# Mutations in a nanobody designed against ribosomal protein L9

The target was 50S ribosomal protein L9 from Bacilli, possibly a single domain of it.

Target sequence: MAKAERLKATLEAVTVELKAKVGADGRVFGSVSSKQVVQGLEKQAGIKIDKRKMTMDPIRSLGVTKVPVKLHHDVEAIFNVHVSEEK

Starting nanobody, numbered sequentially along the chain: DVQLVESGGGLVQPGGSLRLSCAASGDSISDAAVGWYRQAPGKQRELVATILFDDTIYYADSVKGRFTISRDNAKNTVYLQMNSLRPEDTAVYYCNAIIPRGGGGVDNYWGQGTLVTVSS

All structures and binding effects described here are model predictions, and experiments might show something different.

## Tyrosine 58 to glutamine

Mutating tyrosine 58 to glutamine in CDR2 weakened predicted binding. The tyrosine had rested against Glu42 and Gly46 of the target, where a helix gives way to a loop, whereas the variant could not be placed on the target with confidence. A flat ring probably covered this surface better than a flexible amide could. The starting design remained the template.

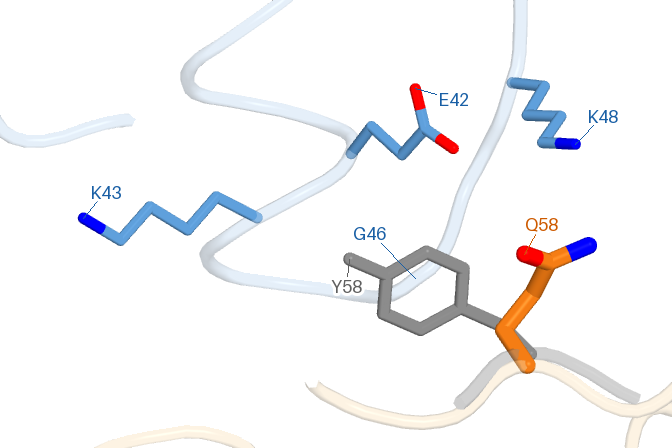
Tyrosine 58 to glutamine near target Glu42, Lys43, Gly46 and Lys48, with the old side chain in gray, the new one in orange and target residues in blue. The close-ups each come from a single predicted structure, whose polar contacts are dashed; the text counts only contacts that most of the models share.

## Valine 106 to serine

The variant with valine 106 changed to serine, in CDR3, was predicted to bind better. Valine had lain against Ala9 and Ala13 on the target's N-terminal helix. Serine gave up Ala13 but stayed against Ala9 and formed a hydrogen bond to its backbone, which plausibly outweighed the lost nonpolar contact. This variant became the template.

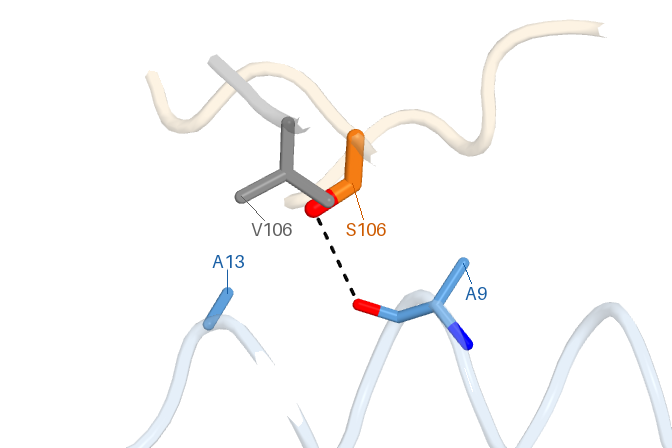
Valine 106 to serine beside target Ala9 and Ala13.

## Isoleucine 57 to leucine

Exchanging isoleucine 57 for leucine left the ranking essentially unchanged. Neither side chain at this CDR2 position made lasting contact with the target, and the two are alike in size and hydrophobicity. The template kept isoleucine.

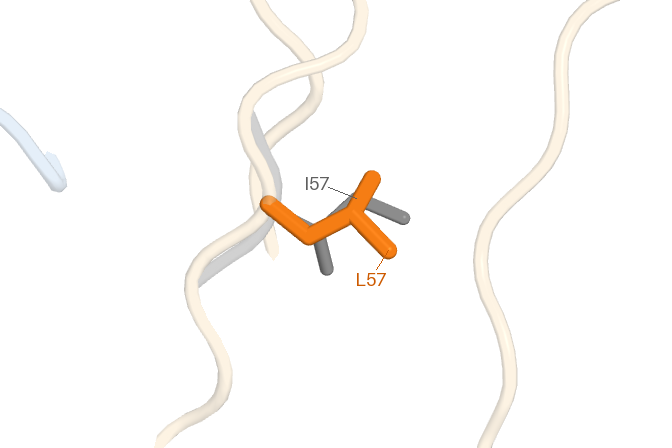
Isoleucine 57 to leucine, with no target residue near enough to be shown.

## Proline 100 to valine and arginine 101 to tyrosine

Two CDR3 mutations, proline 100 to valine and arginine 101 to tyrosine, were together predicted to be advantageous. Val100 kept the proline's contact with target Ala9 and also reached Arg6, while neither residue at position 101 engaged the target steadily. Further along the loop, the nanobody's Asn108 gained a hydrogen bond to the backbone of target Ala13.

Removing the proline's backbone constraint may have let the loop settle along the helix, but this variant could not separate the two mutations. Both entered the template.

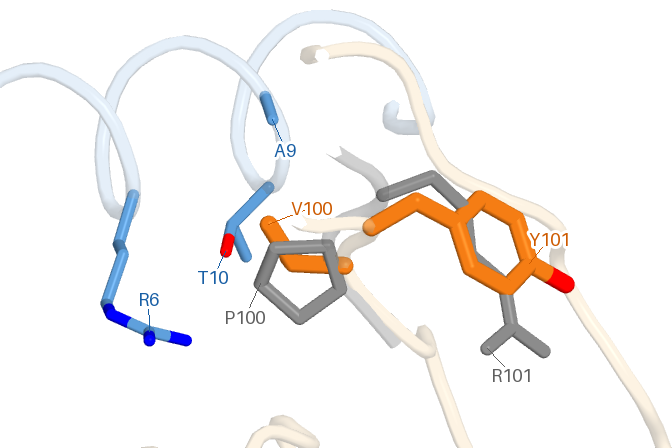
Proline 100 to valine and arginine 101 to tyrosine, shown with target Arg6, Ala9 and Thr10.

## Aspartate 31 to leucine

In CDR1, aspartate 31 to leucine was predicted to be tolerated, with no clear gain. The aspartate had formed a salt bridge with target Arg6, and leucine lay against that residue instead. Arginine offers an aliphatic stem as well as a charged tip, so one kind of contact may have compensated for the other. Asp31 was retained.

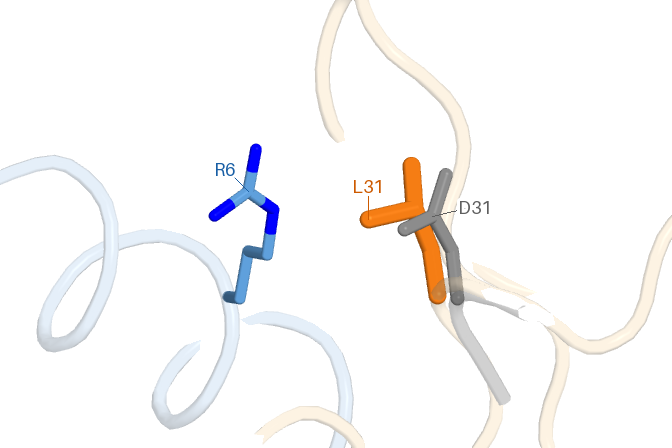
Aspartate 31 to leucine next to target Arg6.

## Glycine 105 to serine

Replacing glycine 105 with serine made little difference to predicted binding. Both residues only grazed target Ala9, suggesting that this part of CDR3 had room for a small side chain but offered it no useful partner. The template was unchanged.

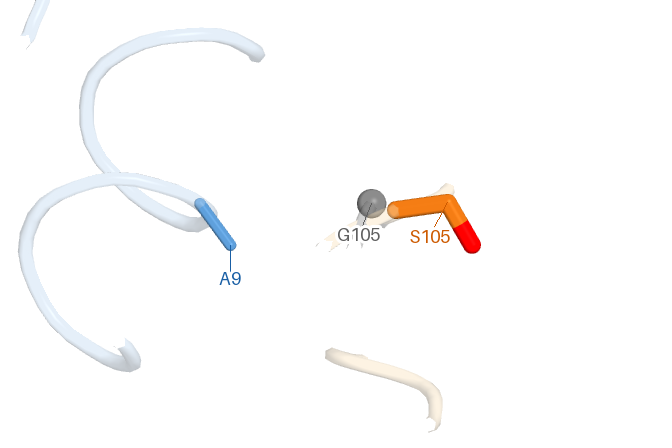
Glycine 105 to serine near target Ala9.

## Serine 106 to valine

Reverting serine 106 to valine produced a variant that ranked far worse. Valine still touched target Ala9 but lacked the hydrogen bond to its backbone, and the bond from the nanobody's Asn108 to the backbone of target Ala13 disappeared too. The serine hydroxyl therefore seemed to anchor this stretch of CDR3, with effects beyond its own contact. Ser106 stayed in the template.

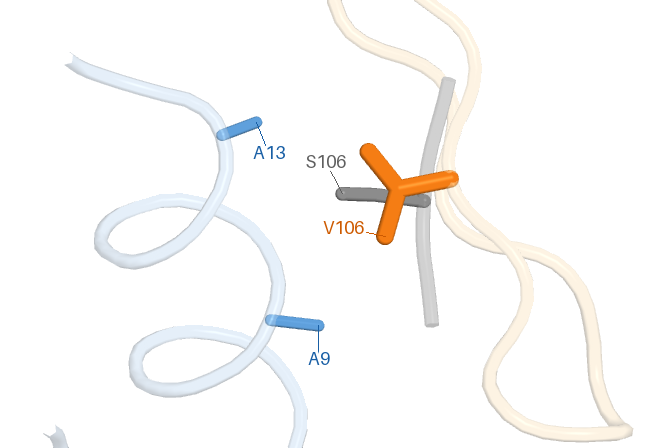
Serine 106 to valine, shown with target Ala9 and Ala13.

## Asparagine 108 to lysine

With asparagine 108 mutated to lysine, the nanobody ranked about level with the template. Lysine preserved the hydrogen bond from CDR3 to the backbone of target Ala13. Carbonyls at the end of a helix are often free to accept such bonds, and either an amide or an amine can serve as donor. The mutation was not adopted from this variant.

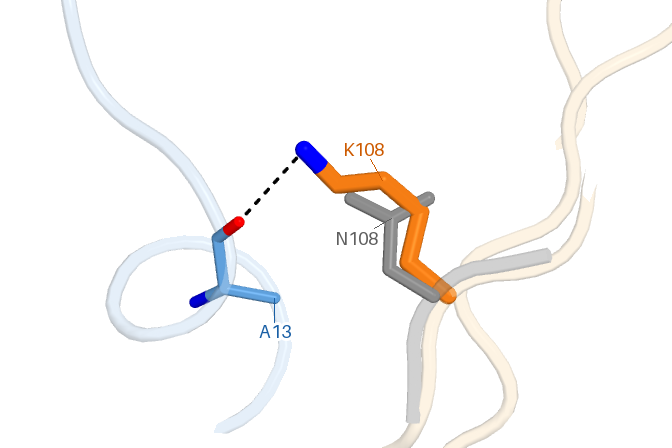
Asparagine 108 to lysine beside target Ala13.

## Phenylalanine 53 to serine and aspartate 54 to arginine

Combining phenylalanine 53 to serine with aspartate 54 to arginine in CDR2 was predicted to be severely damaging. In the template, Phe53 nestled against Lys3, Arg6 and Leu7 of the target helix, and Asp54 touched Lys3 and formed a salt bridge with it. The variant had no reliable binding orientation.

Serine removed a broad nonpolar surface, and arginine brought positive charge toward an already basic patch. Either change could have contributed, and neither was kept.

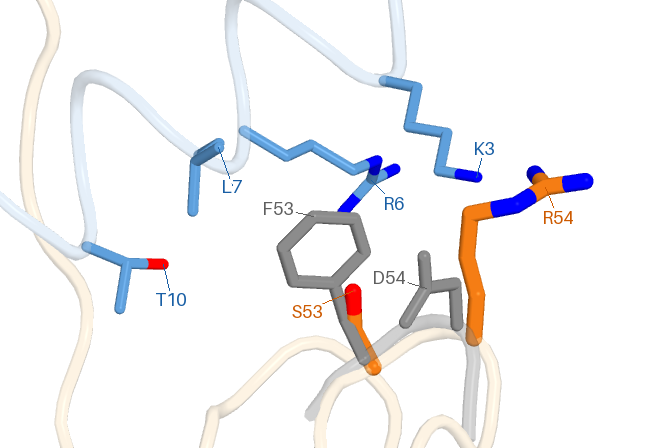
Phenylalanine 53 to serine and aspartate 54 to arginine, overlaid on the template's pose with target Lys3, Arg6, Leu7 and Thr10.

## Phenylalanine 53 to glutamate

Predicted binding was much weaker when phenylalanine 53 was changed to glutamate. The modelled complex again became uncertain, this time with the nanobody's Asp54 intact. Although a carboxylate might seem suited to target Lys3 and Arg6, the result suggested that this position relied on covering their aliphatic stems and the neighboring Leu7. The template kept Phe53.

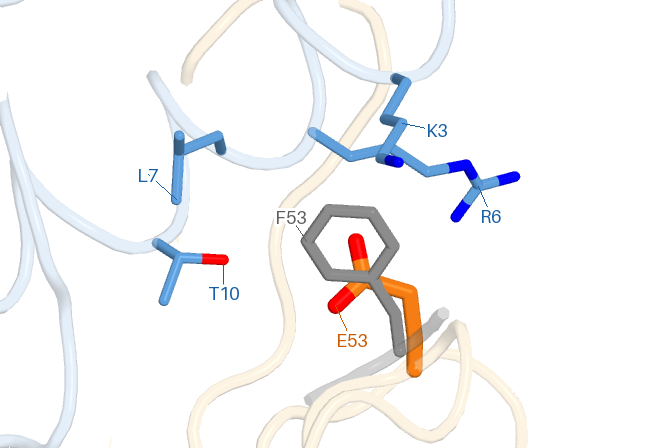
Phenylalanine 53 to glutamate, overlaid on the template's pose with target Lys3, Arg6, Leu7 and Thr10.

## Alanine 33 to threonine and asparagine 108 to lysine

Alanine 33 to threonine, paired with asparagine 108 to lysine, ranked better than the template. In CDR1, alanine had scarcely reached target Thr10, whereas the larger threonine sat against it. Lys108 maintained the hydrogen bond to the backbone of target Ala13. Elsewhere, the nanobody's Asp31 gained a backbone hydrogen bond with target Arg6, and its Thr50 gained a bond to the backbone of target Ala45, although its Val100 lost contact with Arg6.

Because Lys108 alone had been neutral on the same template, Thr33 was the likelier source of the gain, perhaps by filling a small gap. It was not tested alone, so a joint effect remained possible. Both mutations were carried forward.

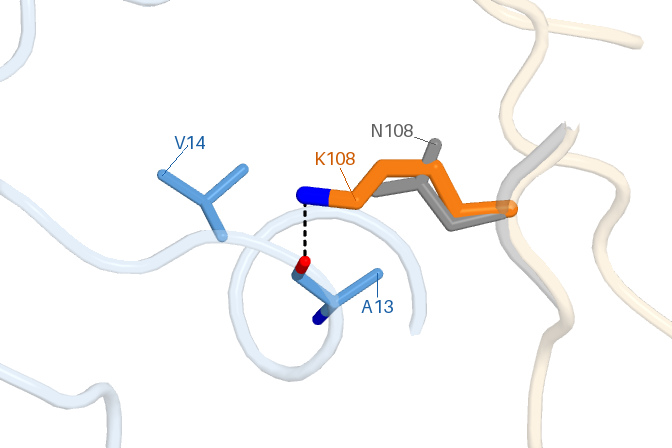
Asparagine 108 to lysine, one of the paired mutations, beside target Ala13 and Val14.

## Valine 100 to proline

Returning valine 100 to proline gave a variant predicted to bind worse. Valine had been seated against target Ala9, while proline lost that contact and only brushed Arg6. Proline had reached Ala9 in the starting design, so its rigid ring may have fitted poorly in the altered loop. With the nanobody's Tyr101 unchanged, this comparison supported a contribution from Val100 itself, which was retained.

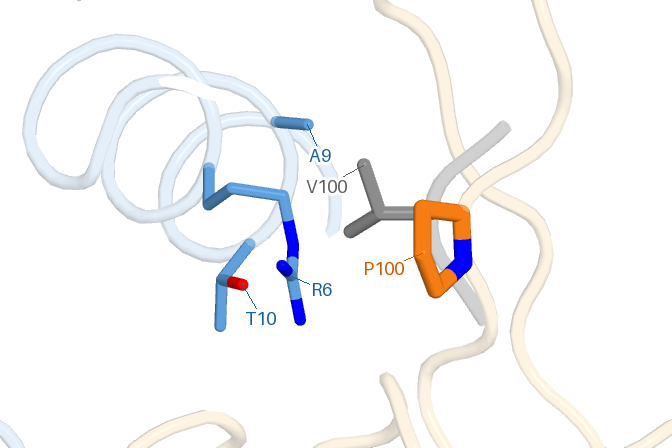
Valine 100 to proline near target Arg6, Ala9 and Thr10.

## Aspartate 31 to leucine, with threonine 33 and lysine 108 present

On the updated template, aspartate 31 to leucine was again neutral in the predictions. Aspartate now engaged target Arg6 through a salt bridge, a backbone hydrogen bond and close packing, of which leucine kept only the packing. The contacts did not explain why losing the polar interactions cost so little. Asp31 remained.

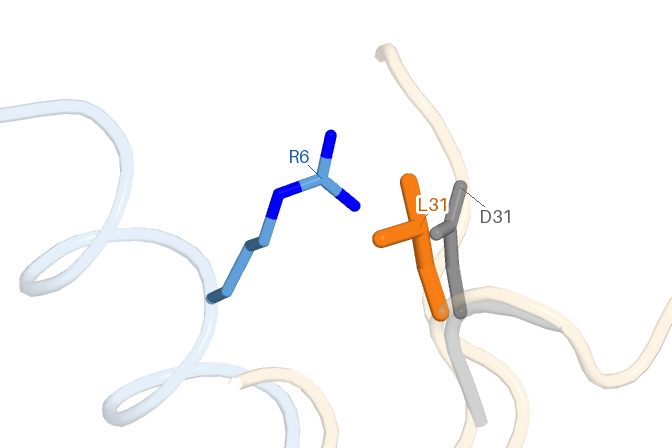
Aspartate 31 to leucine against target Arg6.

## Phenylalanine 53 to histidine

The mutation of phenylalanine 53 to histidine ranked far below the template. Histidine still lay against target Arg6 but lost Lys3 and Leu7. Its ring is smaller and more polar, so aromatic character alone appeared insufficient without the breadth and hydrophobicity of phenylalanine. The mutation was discarded.

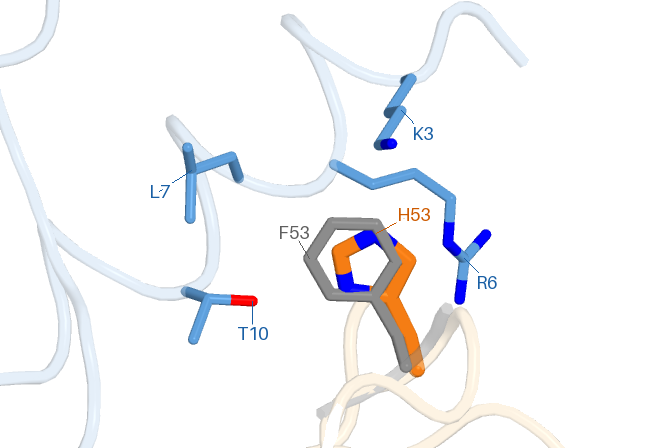
Phenylalanine 53 to histidine, shown with target Lys3, Arg6, Leu7 and Thr10.

## Aspartate 31 to leucine and aspartate 107 to serine

Predicted binding held about steady when aspartate 31 to leucine was combined with aspartate 107 to serine. Leu31 once more touched target Arg6 without the aspartate's polar bonds, and position 107 in CDR3 had no persistent target contact before or after. Removing both negative charges thus had little apparent effect, and the template kept both aspartates.

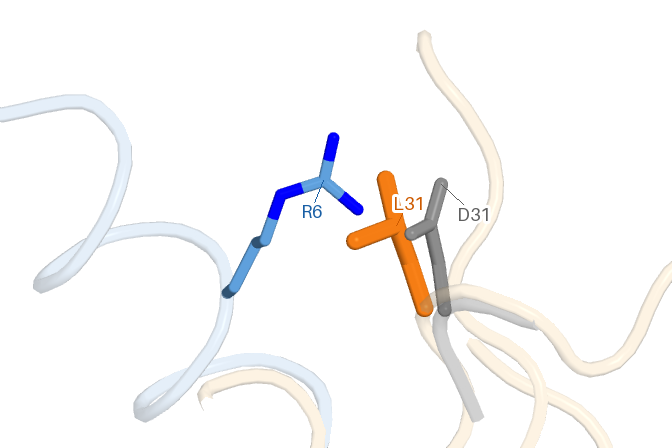
Aspartate 31 to leucine, one of the paired mutations, with target Arg6.

## Isoleucine 57 to leucine and glycine 105 to serine

Isoleucine 57 to leucine and glycine 105 to serine were jointly predicted to be tolerated, without improving on the template. The nanobody's position 57 still lacked a stable target contact, and its position 105 remained at the very edge of target Ala9. This agreed with the neutral result of each mutation alone, and neither was adopted.

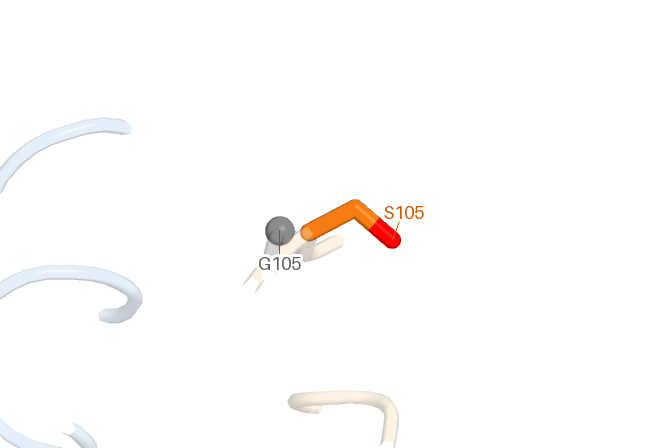
Glycine 105 to serine, one of the paired mutations, with no target residue close enough to appear.

## Aspartate 31 to leucine and isoleucine 57 to leucine

A variant carrying both aspartate 31 to leucine and isoleucine 57 to leucine ranked much the same as the template. Leu31 kept contact with target Arg6 while forgoing the salt bridge and backbone hydrogen bond, and Leu57, like isoleucine, did not steadily engage the target. Two individually neutral mutations remained neutral together, so the template stood.

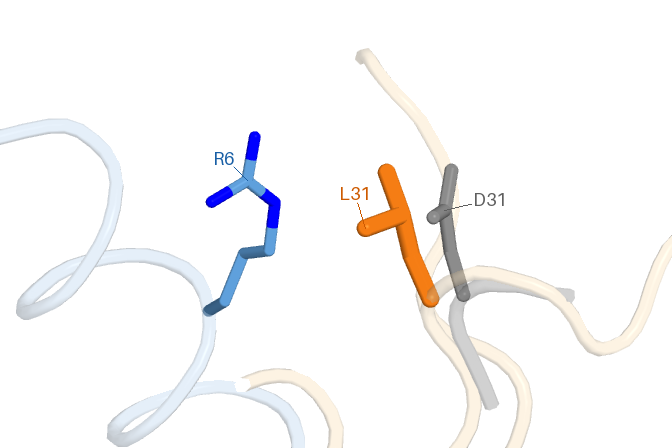
Aspartate 31 to leucine, from the double leucine variant, beside target Arg6.

## Aspartate 31 to tryptophan and phenylalanine 53 to isoleucine

Changing aspartate 31 to tryptophan and phenylalanine 53 to isoleucine was predicted to make binding far worse. Both original residues had contacted target Arg6, with the phenylalanine also spanning Lys3 and Leu7, and no trustworthy complex was obtained for the variant. Branched isoleucine may have failed to reproduce the ring's flat surface, or tryptophan may have crowded Arg6. The two effects could not be distinguished, and neither mutation was kept.

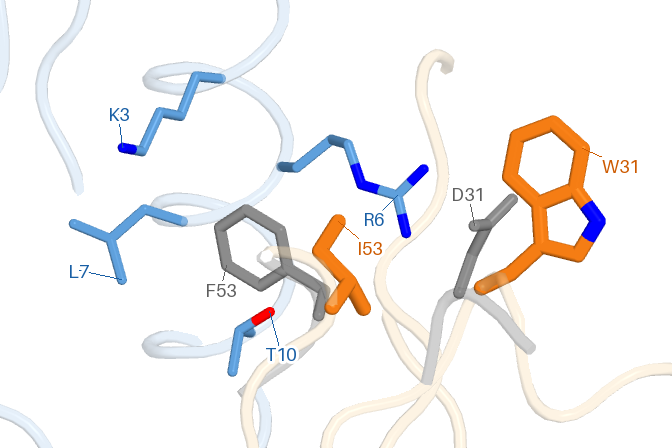
Aspartate 31 to tryptophan and phenylalanine 53 to isoleucine, overlaid on the template's pose with target Lys3, Arg6, Leu7 and Thr10.

## Final design and the target's preferences

The best design was the template established by alanine 33 to threonine and asparagine 108 to lysine, which also carried Val100, Tyr101 and Ser106. It ranked far better than the starting nanobody, and its interface was predicted with confidence.

Final sequence: DVQLVESGGGLVQPGGSLRLSCAASGDSISDATVGWYRQAPGKQRELVATILFDDTIYYADSVKGRFTISRDNAKNTVYLQMNSLRPEDTAVYYCNAIIVYGGGGSDKYWGQGTLVTVSS

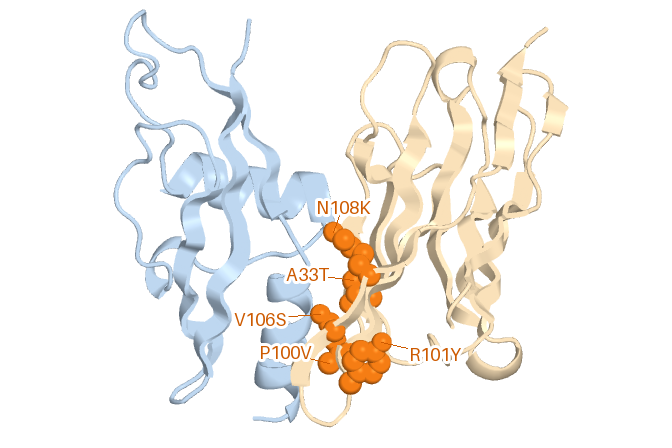
The final complex, with the target in pale blue, the nanobody in pale orange and side chains that differ from the start as orange spheres.

Along the target's N-terminal helix, the predictions favored a broad, hydrophobic ring at nanobody position 53, covering Lys3, Arg6 and Leu7. The acidic nanobody residues Asp54 and Asp31 paired with Lys3 and Arg6, respectively, although leucine served equally at 31. Against target Ala9 and Thr10, compact branched side chains were preferred: valine at 100 and, probably, threonine at 33. A small hydroxyl-bearing residue at 106 bonded to the backbone of target Ala9, and either asparagine or lysine at 108 could bond to that of Ala13.

On the target's Glu42 to Gly46 segment, the predictions favored tyrosine over glutamine at nanobody position 58. The nanobody's Leu47 lay against this segment, its Tyr37 and Thr50 bonded to the backbone there, and its Ile98 contacted Thr10 and Ala13 on the N-terminal helix, but these residues were never varied.

The mutations tried at nanobody positions 57, 105 and 107 offered no predicted gain. The predictions argued against proline at 100, glutamine at 58 and, most strongly, valine at 106 in the altered CDR3 or any of the tested replacements for Phe53.